Biochemist: The site on the fructose-1-phosphate phosphatase YqaB from Verrucomicrobiota mixes carboxylates with aromatic and aliphatic side chains. How does an 84-residue minibinder cover the greasy parts while accommodating the charges?

The target: MKLDIPAGDFAGYIFDCDGTLVDTMPLHYRAWDRAMQQAGLKGTLSEELFYSLGGMPTRKVAAVFAQHYGLTIDVDWVFHHKEELFLEMQAEMKVIKPVVDFARKFHGRVPMSVASGGPKPVVKTTLELMHLADLFPVVVTPEDVAHGKPAPDMFLLAAKKMGVPPERCLVFEDAGPGFEAAIAAGMQFVRVPSRVG

The starting binder: GKRERYRRQLKRFRKKAEKARREAREARRELDEFEERSAGGEVGMTREEIEEEIREKKRKLARLLNIANLLEELIEDLEKLIAQ

Backbone model:
């Protein structure tokens, strides 16, 4: 995999976590598929739908699945159960090497942050498990803002915490809601391929 | 019903959180003991090897504390749902 880095004089980098720094989207898919089946879904969860929602806050993702399939679910129960299942998969996590190599190359030279749709403790645990926490003193999640991706709020907060104007930030993202958020924040972005098929 | 399902999730999360806290205490003990032994002149390890081992033990401790914190946040959220 090669990253298509746009030309520019960037003063700060903002990374998504799942599907960007860490190859955890297949694990999230398995956790969601199982949780949704236990909540009444007949058959398997659509991979296309799941990947189209990457970066959105977890509870919103549950609501989208329920609406799409015409299911009445307890969103809070599903959220807690899905996170329990994902926690059990920690040993299967692995980094997305080209992105991590880029981040390590610029560590100590350019401010860097993580902006992720996952719950903050989950994101921090993922970074610790992958030996990435030292690279990212700034971690922004939906708990920190009024609106998560596709709204720009998390990226703007990350830029503020890095002390970097938004137009000089470069976002690394793997999914549509993240691309929309970067555009709305006035930031350029790198598309990290997220499809596994 | 609904409240009963939350109570089952709560019981599982409390058990996992207690385990994570117990493992964190053991990891802290292991870190402290290694730091004491290495300060006493441990044979067969370079300064760099000792420092890397300390960093690894600190990472393990931080990971366990983060897992415990996650579970405790989920517990608090479930407790609020049950109280409704």
């Amino acid at each position: 995999m090669k990253l298509d880095i746009p030309a520019g004089d960037f003063a700060g980098y903002i990374f998504d976590c799942d599907g960007t720094l860490v190859d955890t989207m297949p694990l999230h898919y398995r956790a969601w598929d199982r949780a949704m089946q236990q909540a009444g879904l007949k058959g398997t969860l659509s991979e296309e739908l799941f990947y189209s929602l990457g970066g959105m806050p977890t509870r919103k993702v549950a609501a989208v699945f329920a609406q799409h399939y015409g299911l009445t679910i307890d969103v809070d129960w599903v959220f807690h159960h899905k996170e329990e299942l994902f926690l059990e998969m920690q040993a299967e996590m692995k980094v997305i090497k080209p992105v991590v190599d880029f981040a390590r190359k610029f560590h100590g030279r350019v401010p860097m942050s993580v902006a992720s749709g996952g719950p903050k403790p989950v994101v921090k645990t993922t970074l610790e498990l992958m030996h990435l926490a030292d690279l990212f003193p700034v971690v922004v999640t939906p708990e920190d803002v009024a609106h998560g991706k596709p709204a720009p709020d998390m990226f703007l907060l990350a830029a503020k915490k890095m002390g970097v104007p938004p137009e000089r930030c470069l976002v690394f993202e793997d999914a549509g809601p993240g691309f929309e958020a970067a555009i709305a924040a006035g930031m350029q972005f790198v598309r990290v391929p997220s499809r596994v098929g | 019903g609904k409240r009963e399902r939350y109570r089952r999730q709560l019981k599982r999360f409390r058990k996992k959180a207690e385990k994570a806290r117990r493992e964190a205490r053991e990891a802290r003990r292991e870190l402290d003991e290694f730091e004491e032994r290495s300060a006493g002149g441990e044979v067969g390890m370079t300064r760099e090897e000792i420092e890397e081992e300390i960093r690894e033990k600190k990472r393990k401790l931080a990971r366990l504390l983060n897992i415990a914190n996650l579970l405790e946040e989920l517990i608090e959220d479930l407790e609020k749902l049950i109280a409704q």

Structural biologist: Its first helix lies along target D74, W77, H80 and E84, while its second runs from target L129 past L87 to D76. Every structure and binding outcome here comes from computation rather than measurement. Each step edits the incumbent, the best design so far.

Biochemist: Does Y6->F loosen the binder's hold?

Structural biologist: Yes, the predicted hold is reduced, so Y6 stays. This first-helix tyrosine rests against target W77 and hydrogen-bonds to target D74. Phenylalanine lacks the hydroxyl, a plausible cause, though the variant cannot be placed reliably.

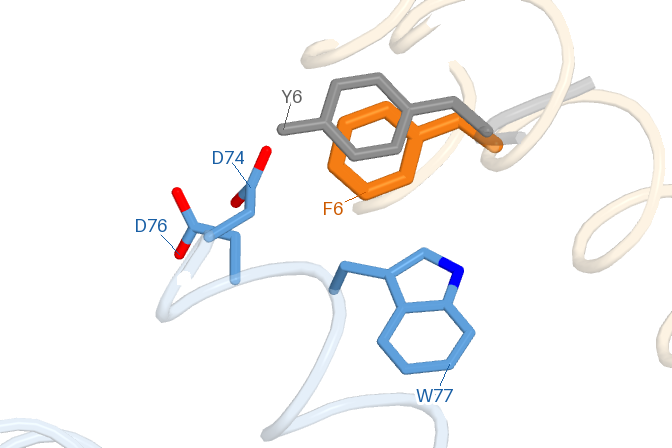
Y6->F beside target D74, D76 and W77, with the old side chain gray, the new orange and target residues blue. Dashes in these pictures mark polar contacts in a single prediction; the description keeps to bonds found in a majority of the models.

Biochemist: Evaluate the effect of L70->G on affinity.

Structural biologist: Predicted affinity increases, making this the incumbent. The second-helix leucine meets target L87, P121 and V122, whereas glycine only grazes L87. Binder L74 gains contact with target E83, and binder K16 stops leaning on target E84. Removing bulk may let the helix settle better.

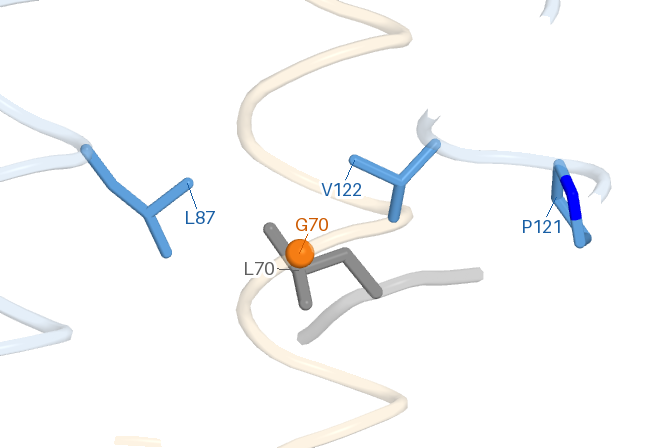
L70->G beside target L87, P121 and V122.

Biochemist: Which direction does affinity move with L65->A?

Structural biologist: Sharply downward in the prediction, so the incumbent stands. The second-helix leucine only brushes target T125, yet the alanine variant has no dependable placement. That slight contact doesn't explain the loss.

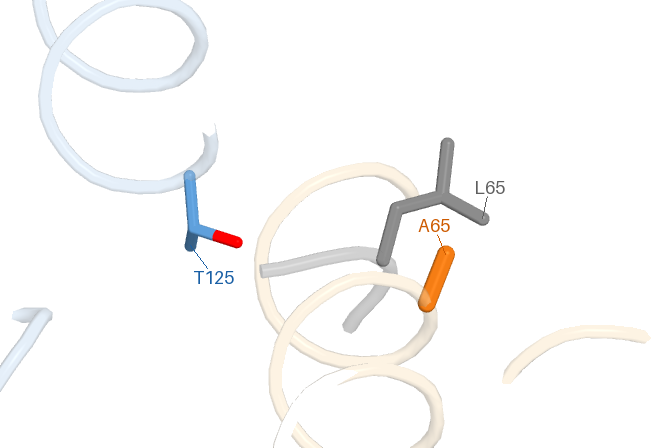
L65->A beside target T125.

Biochemist: Which way does binding move with L81->M?

Structural biologist: Nowhere; predicted binding stays about flat, and L81 remains. Near the second helix's end, leucine touches target D76. The longer, flexible methionine also reaches target H80, without evident benefit.

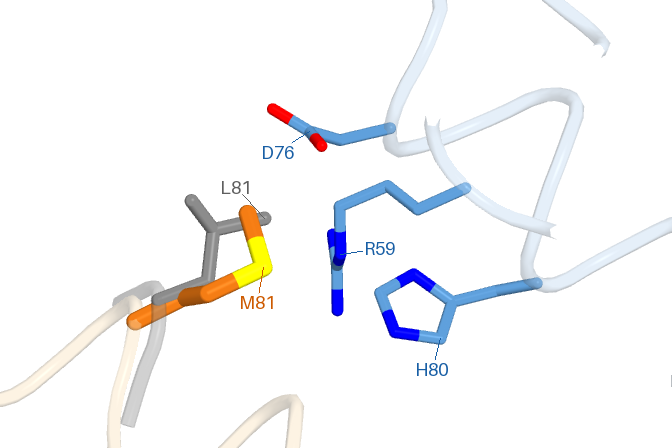
L81->M beside target R59, D76 and H80.

Biochemist: Is binding better after D77->N, or not?

Structural biologist: It's predicted to be far worse, and the edit is dropped. Binder D77, on the second helix, makes a salt bridge with target R59 and a hydrogen bond to target H80. Asparagine has similar size but no charge, so it may surrender the bridge with nothing to compensate. Its own contacts are uncertain.

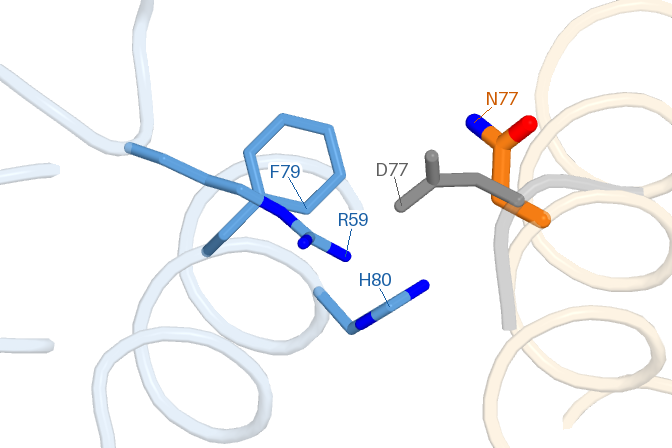
D77->N beside target R59, F79 and H80.

Biochemist: Is R5->M/E73->V a gain-of-affinity pair?

Structural biologist: Yes, modelled affinity improves, and both edits join the incumbent. On the first helix, methionine keeps arginine's contact with target W77 and adds target D74. On the second, glutamate only skims target P119 and V122, while valine sits against P119. Nonpolar side chains plausibly suit the tryptophan and proline rings, but neither edit can take the credit alone.

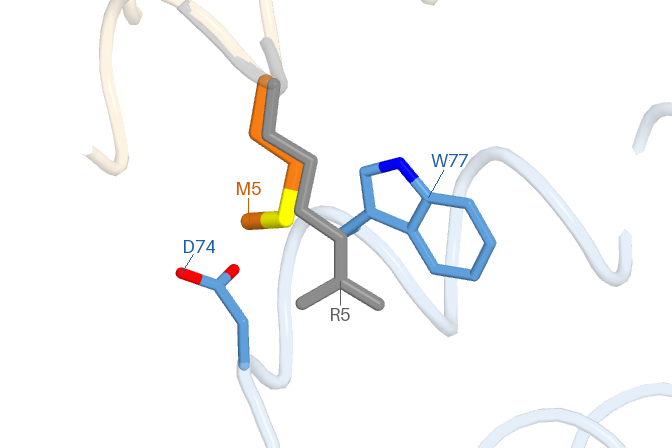
R5->M beside target D74 and W77.

Biochemist: Does R59->Q/L65->A weaken the hold?

Structural biologist: No, the predicted hold is about the same, and neither edit is kept. Binder R59, on the second helix, touches and hydrogen-bonds to target H131; glutamine bonds to the backbone of target L129 instead. Alanine, like leucine, hardly reaches target T125. The earlier harm from L65->A therefore seems to depend on the surrounding sequence.

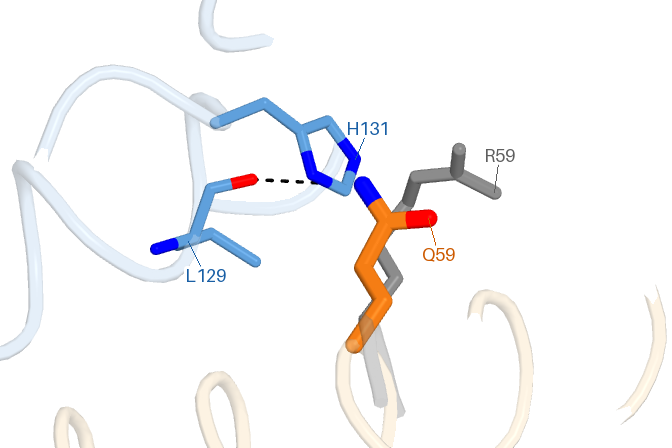
Binder R59->Q beside target L129 and H131.

Biochemist: Evaluate what L64->F/N66->L does to affinity.

Structural biologist: Computed affinity increases greatly, and both second-helix edits enter the incumbent. Binder N66 hydrogen-bonds to target Q90, T125, T126 and the V122 backbone. Leucine trades those bonds for packing against Q90, V122 and T125, while binder R55 and R63 gain contacts with target H131 and Q90, respectively. Burying leucine may be more favorable than stripping water from an amide. Binder position 64 has no persistent target contact either way, though it could contribute indirectly.

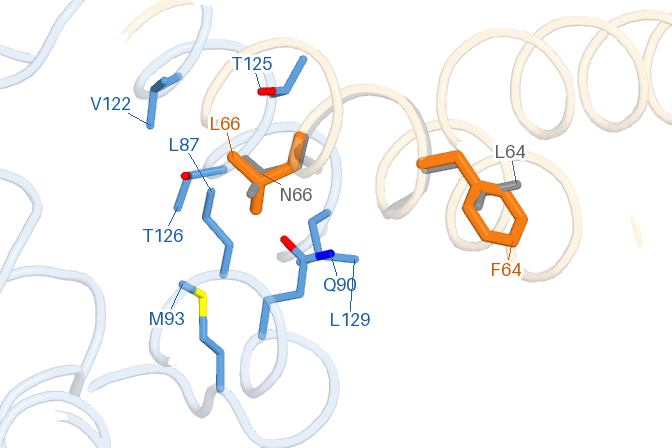
L64->F/N66->L with target L87, Q90, M93, V122, T125, T126 and L129.

Biochemist: Where does affinity go with F13->W/L66->K?

Structural biologist: Steeply downward, by prediction, so the incumbent stays. Binder F13, on the first helix, lies against target H80 and E84, where tryptophan may be too large. Lysine would bring charge to leucine's spot beside target V122. Either could be responsible, and the variant has no trustworthy bound arrangement.

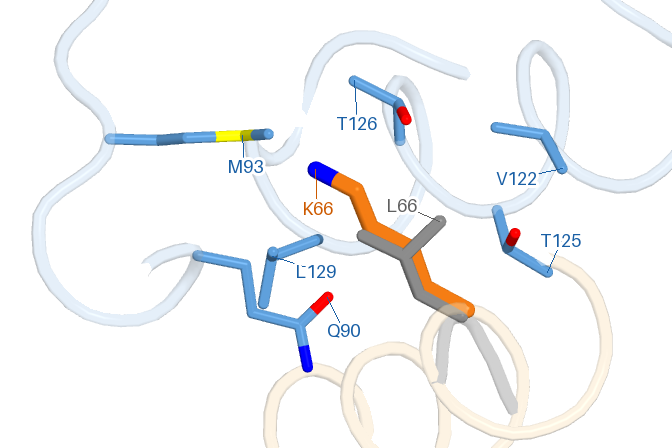
L66->K, laid onto the earlier design's pose, beside target Q90, V122, T125 and L129.

Biochemist: Which direction does binding take with R55->T?

Structural biologist: It stays roughly level in the model, and R55 is retained. Both side chains touch target H131 from the second helix, suggesting that this contact needs neither arginine's length nor its charge.

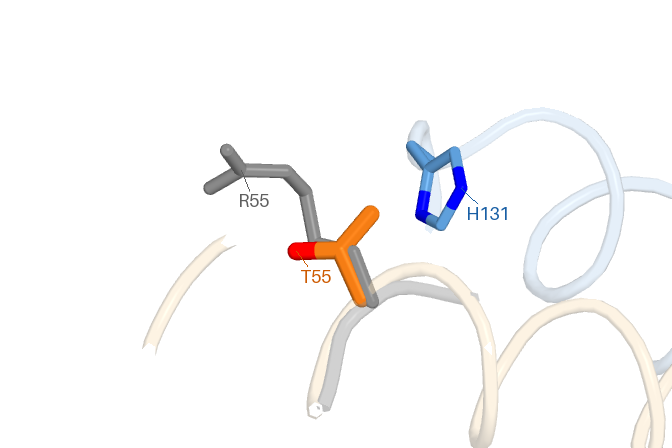
R55->T beside target H131.

Biochemist: Is binding better after D77->H?

Structural biologist: Not better; it's predicted to be essentially unchanged, so D77 stays. Histidine loses the salt bridge to target R59 but keeps the hydrogen bond to target H80 and nestles against target F79 and H80. Binder Q9 also gains a hydrogen bond to that H80. These contacts may repay the lost charge in a way asparagine cannot.

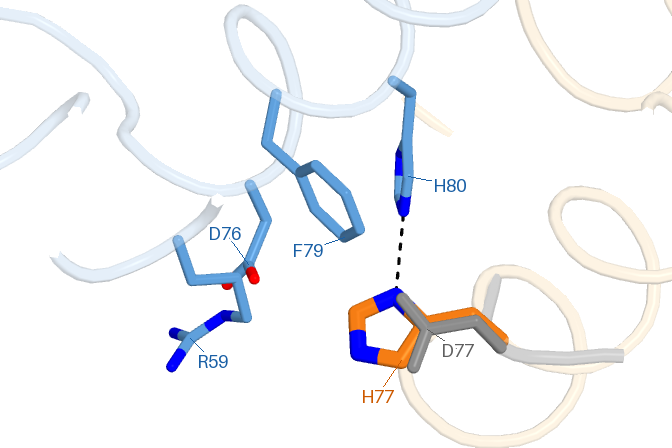
D77->H beside target R59, D76, F79 and H80.

Biochemist: Does R55->H/L66->T bring a gain in affinity?

Structural biologist: No, it greatly reduces predicted affinity and is discarded. Histidine preserves the contact with target H131. Threonine touches target T125 and L129 but gives up leucine's contacts with Q90 and V122. Binder Q9, A62 and R63 also lose their packing against target H80, E128 and Q90, respectively. I suspect the small, polar threonine fills the patch poorly, though the edits aren't separated.

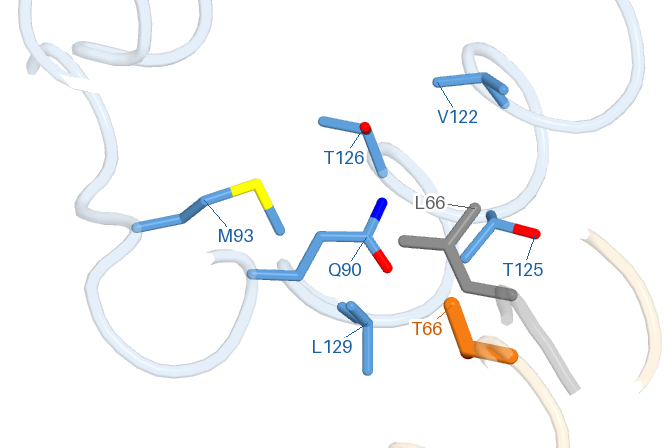
L66->T beside target Q90, V122, T125 and L129.

Biochemist: Does F13->L/L66->R reduce the hold?

Structural biologist: Yes, the expected hold is much weaker, and the incumbent stands. Leucine at binder 13 keeps target E84 but loses H80. Arginine hydrogen-bonds to target Q90 and lies along T125 and L129, but leaves V122. Elsewhere, the binder gains packing at target E84, A91 and P121 and loses some at H80, E128 and H131. The new hydrogen bonds apparently cannot offset the disruption, whichever edit causes it.

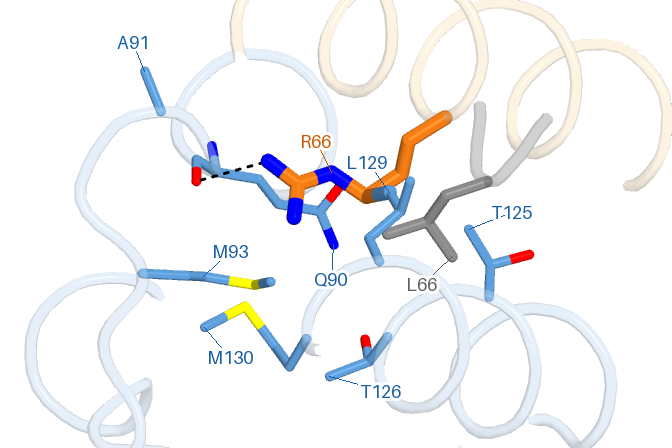
L66->R beside target Q90, A91, T125 and L129.

Biochemist: Evaluate the effect of A62->R/L74->K.

Structural biologist: Predicted affinity decreases severely, so neither is adopted. On the second helix, binder A62 fits against target E128 and L129, and binder L74 against target H80 and E83. Despite the nearby glutamates, arginine may crowd the interface or lysine may bury a charge. The variant's placement is too uncertain to tell.

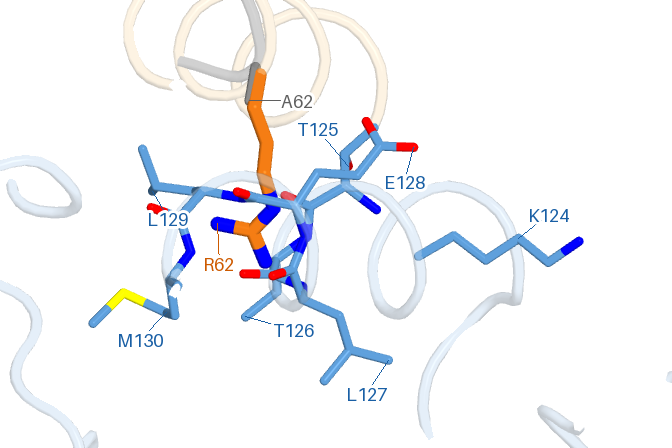
A62->R, laid onto the earlier design's pose, beside target T125, E128 and L129.

Biochemist: Which way does affinity move with F13->V?

Structural biologist: Downward, as modelled, so F13 stays. Its ring spans target H80 and E84, whereas valine scarcely reaches E84. Binder K16 and L74 pick up contacts with target E84, and binder D77 with target H80, while binder R63 loses target Q90. That rearrangement seems a poor substitute for the ring's broad surface.

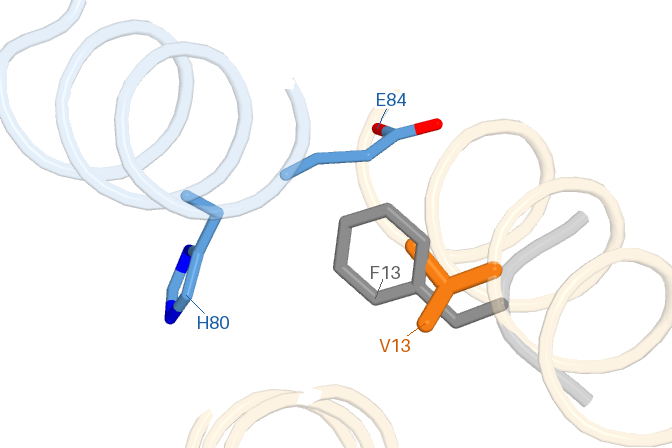
F13->V beside target H80 and E84.

Biochemist: And which way does binding go with M5->K/R55->T?

Structural biologist: Nowhere much in the prediction, leaving the incumbent in place. Lysine retains target W77 but loses D74, and threonine still meets target H131. Binder K2 loses its salt bridge to target D74, and binder Q9 its packing against target H80, so those contacts appear dispensable here.

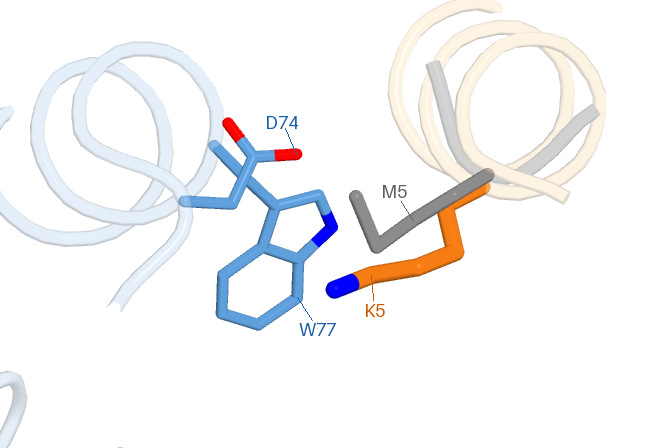
M5->K beside target D74 and W77.

Biochemist: Which design is best overall?

Structural biologist: The one carrying R5->M/L64->F/N66->L/L70->G/E73->V, with a confidently modelled interface and far better predicted binding than the start.

Its sequence: GKREMYRRQLKRFRKKAEKARREAREARRELDEFEERSAGGEVGMTREEIEEEIREKKRKLARFLLIANGLEVLIEDLEKLIAQ

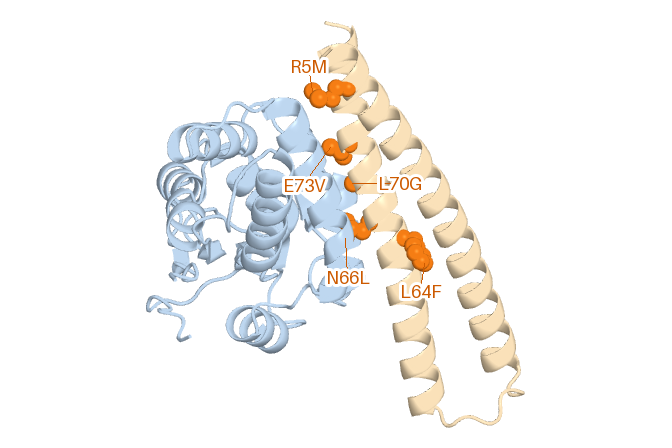
The final complex, with the target pale blue, the binder pale orange and side chains that differ from the start as orange spheres.

Biochemist: What does this target want from a binder?

Structural biologist: On the first helix, the predictions favor tyrosine at 6 against target D74 and W77, and phenylalanine at 13 across target H80 and E84. Binder R12 and K16 pair with target glutamates, though no edit tests them.

On the second helix, they favor leucine at 66 against target Q90, V122 and T125, and glycine over leucine at 70. Binder 77 does best hydrogen-bonding to target H80, backed by either aspartate's salt bridge or histidine's ring packing. Paired edits suggest keeping 62 small and 73 and 74 nonpolar, while 5, 55 and 81 tolerate some variety.

The predictions argue against phenylalanine at binder 6, valine at 13 and asparagine at 77, and alanine at 65 is risky. They also disfavor polar or charged side chains at 66, although each of those comparisons includes a second edit.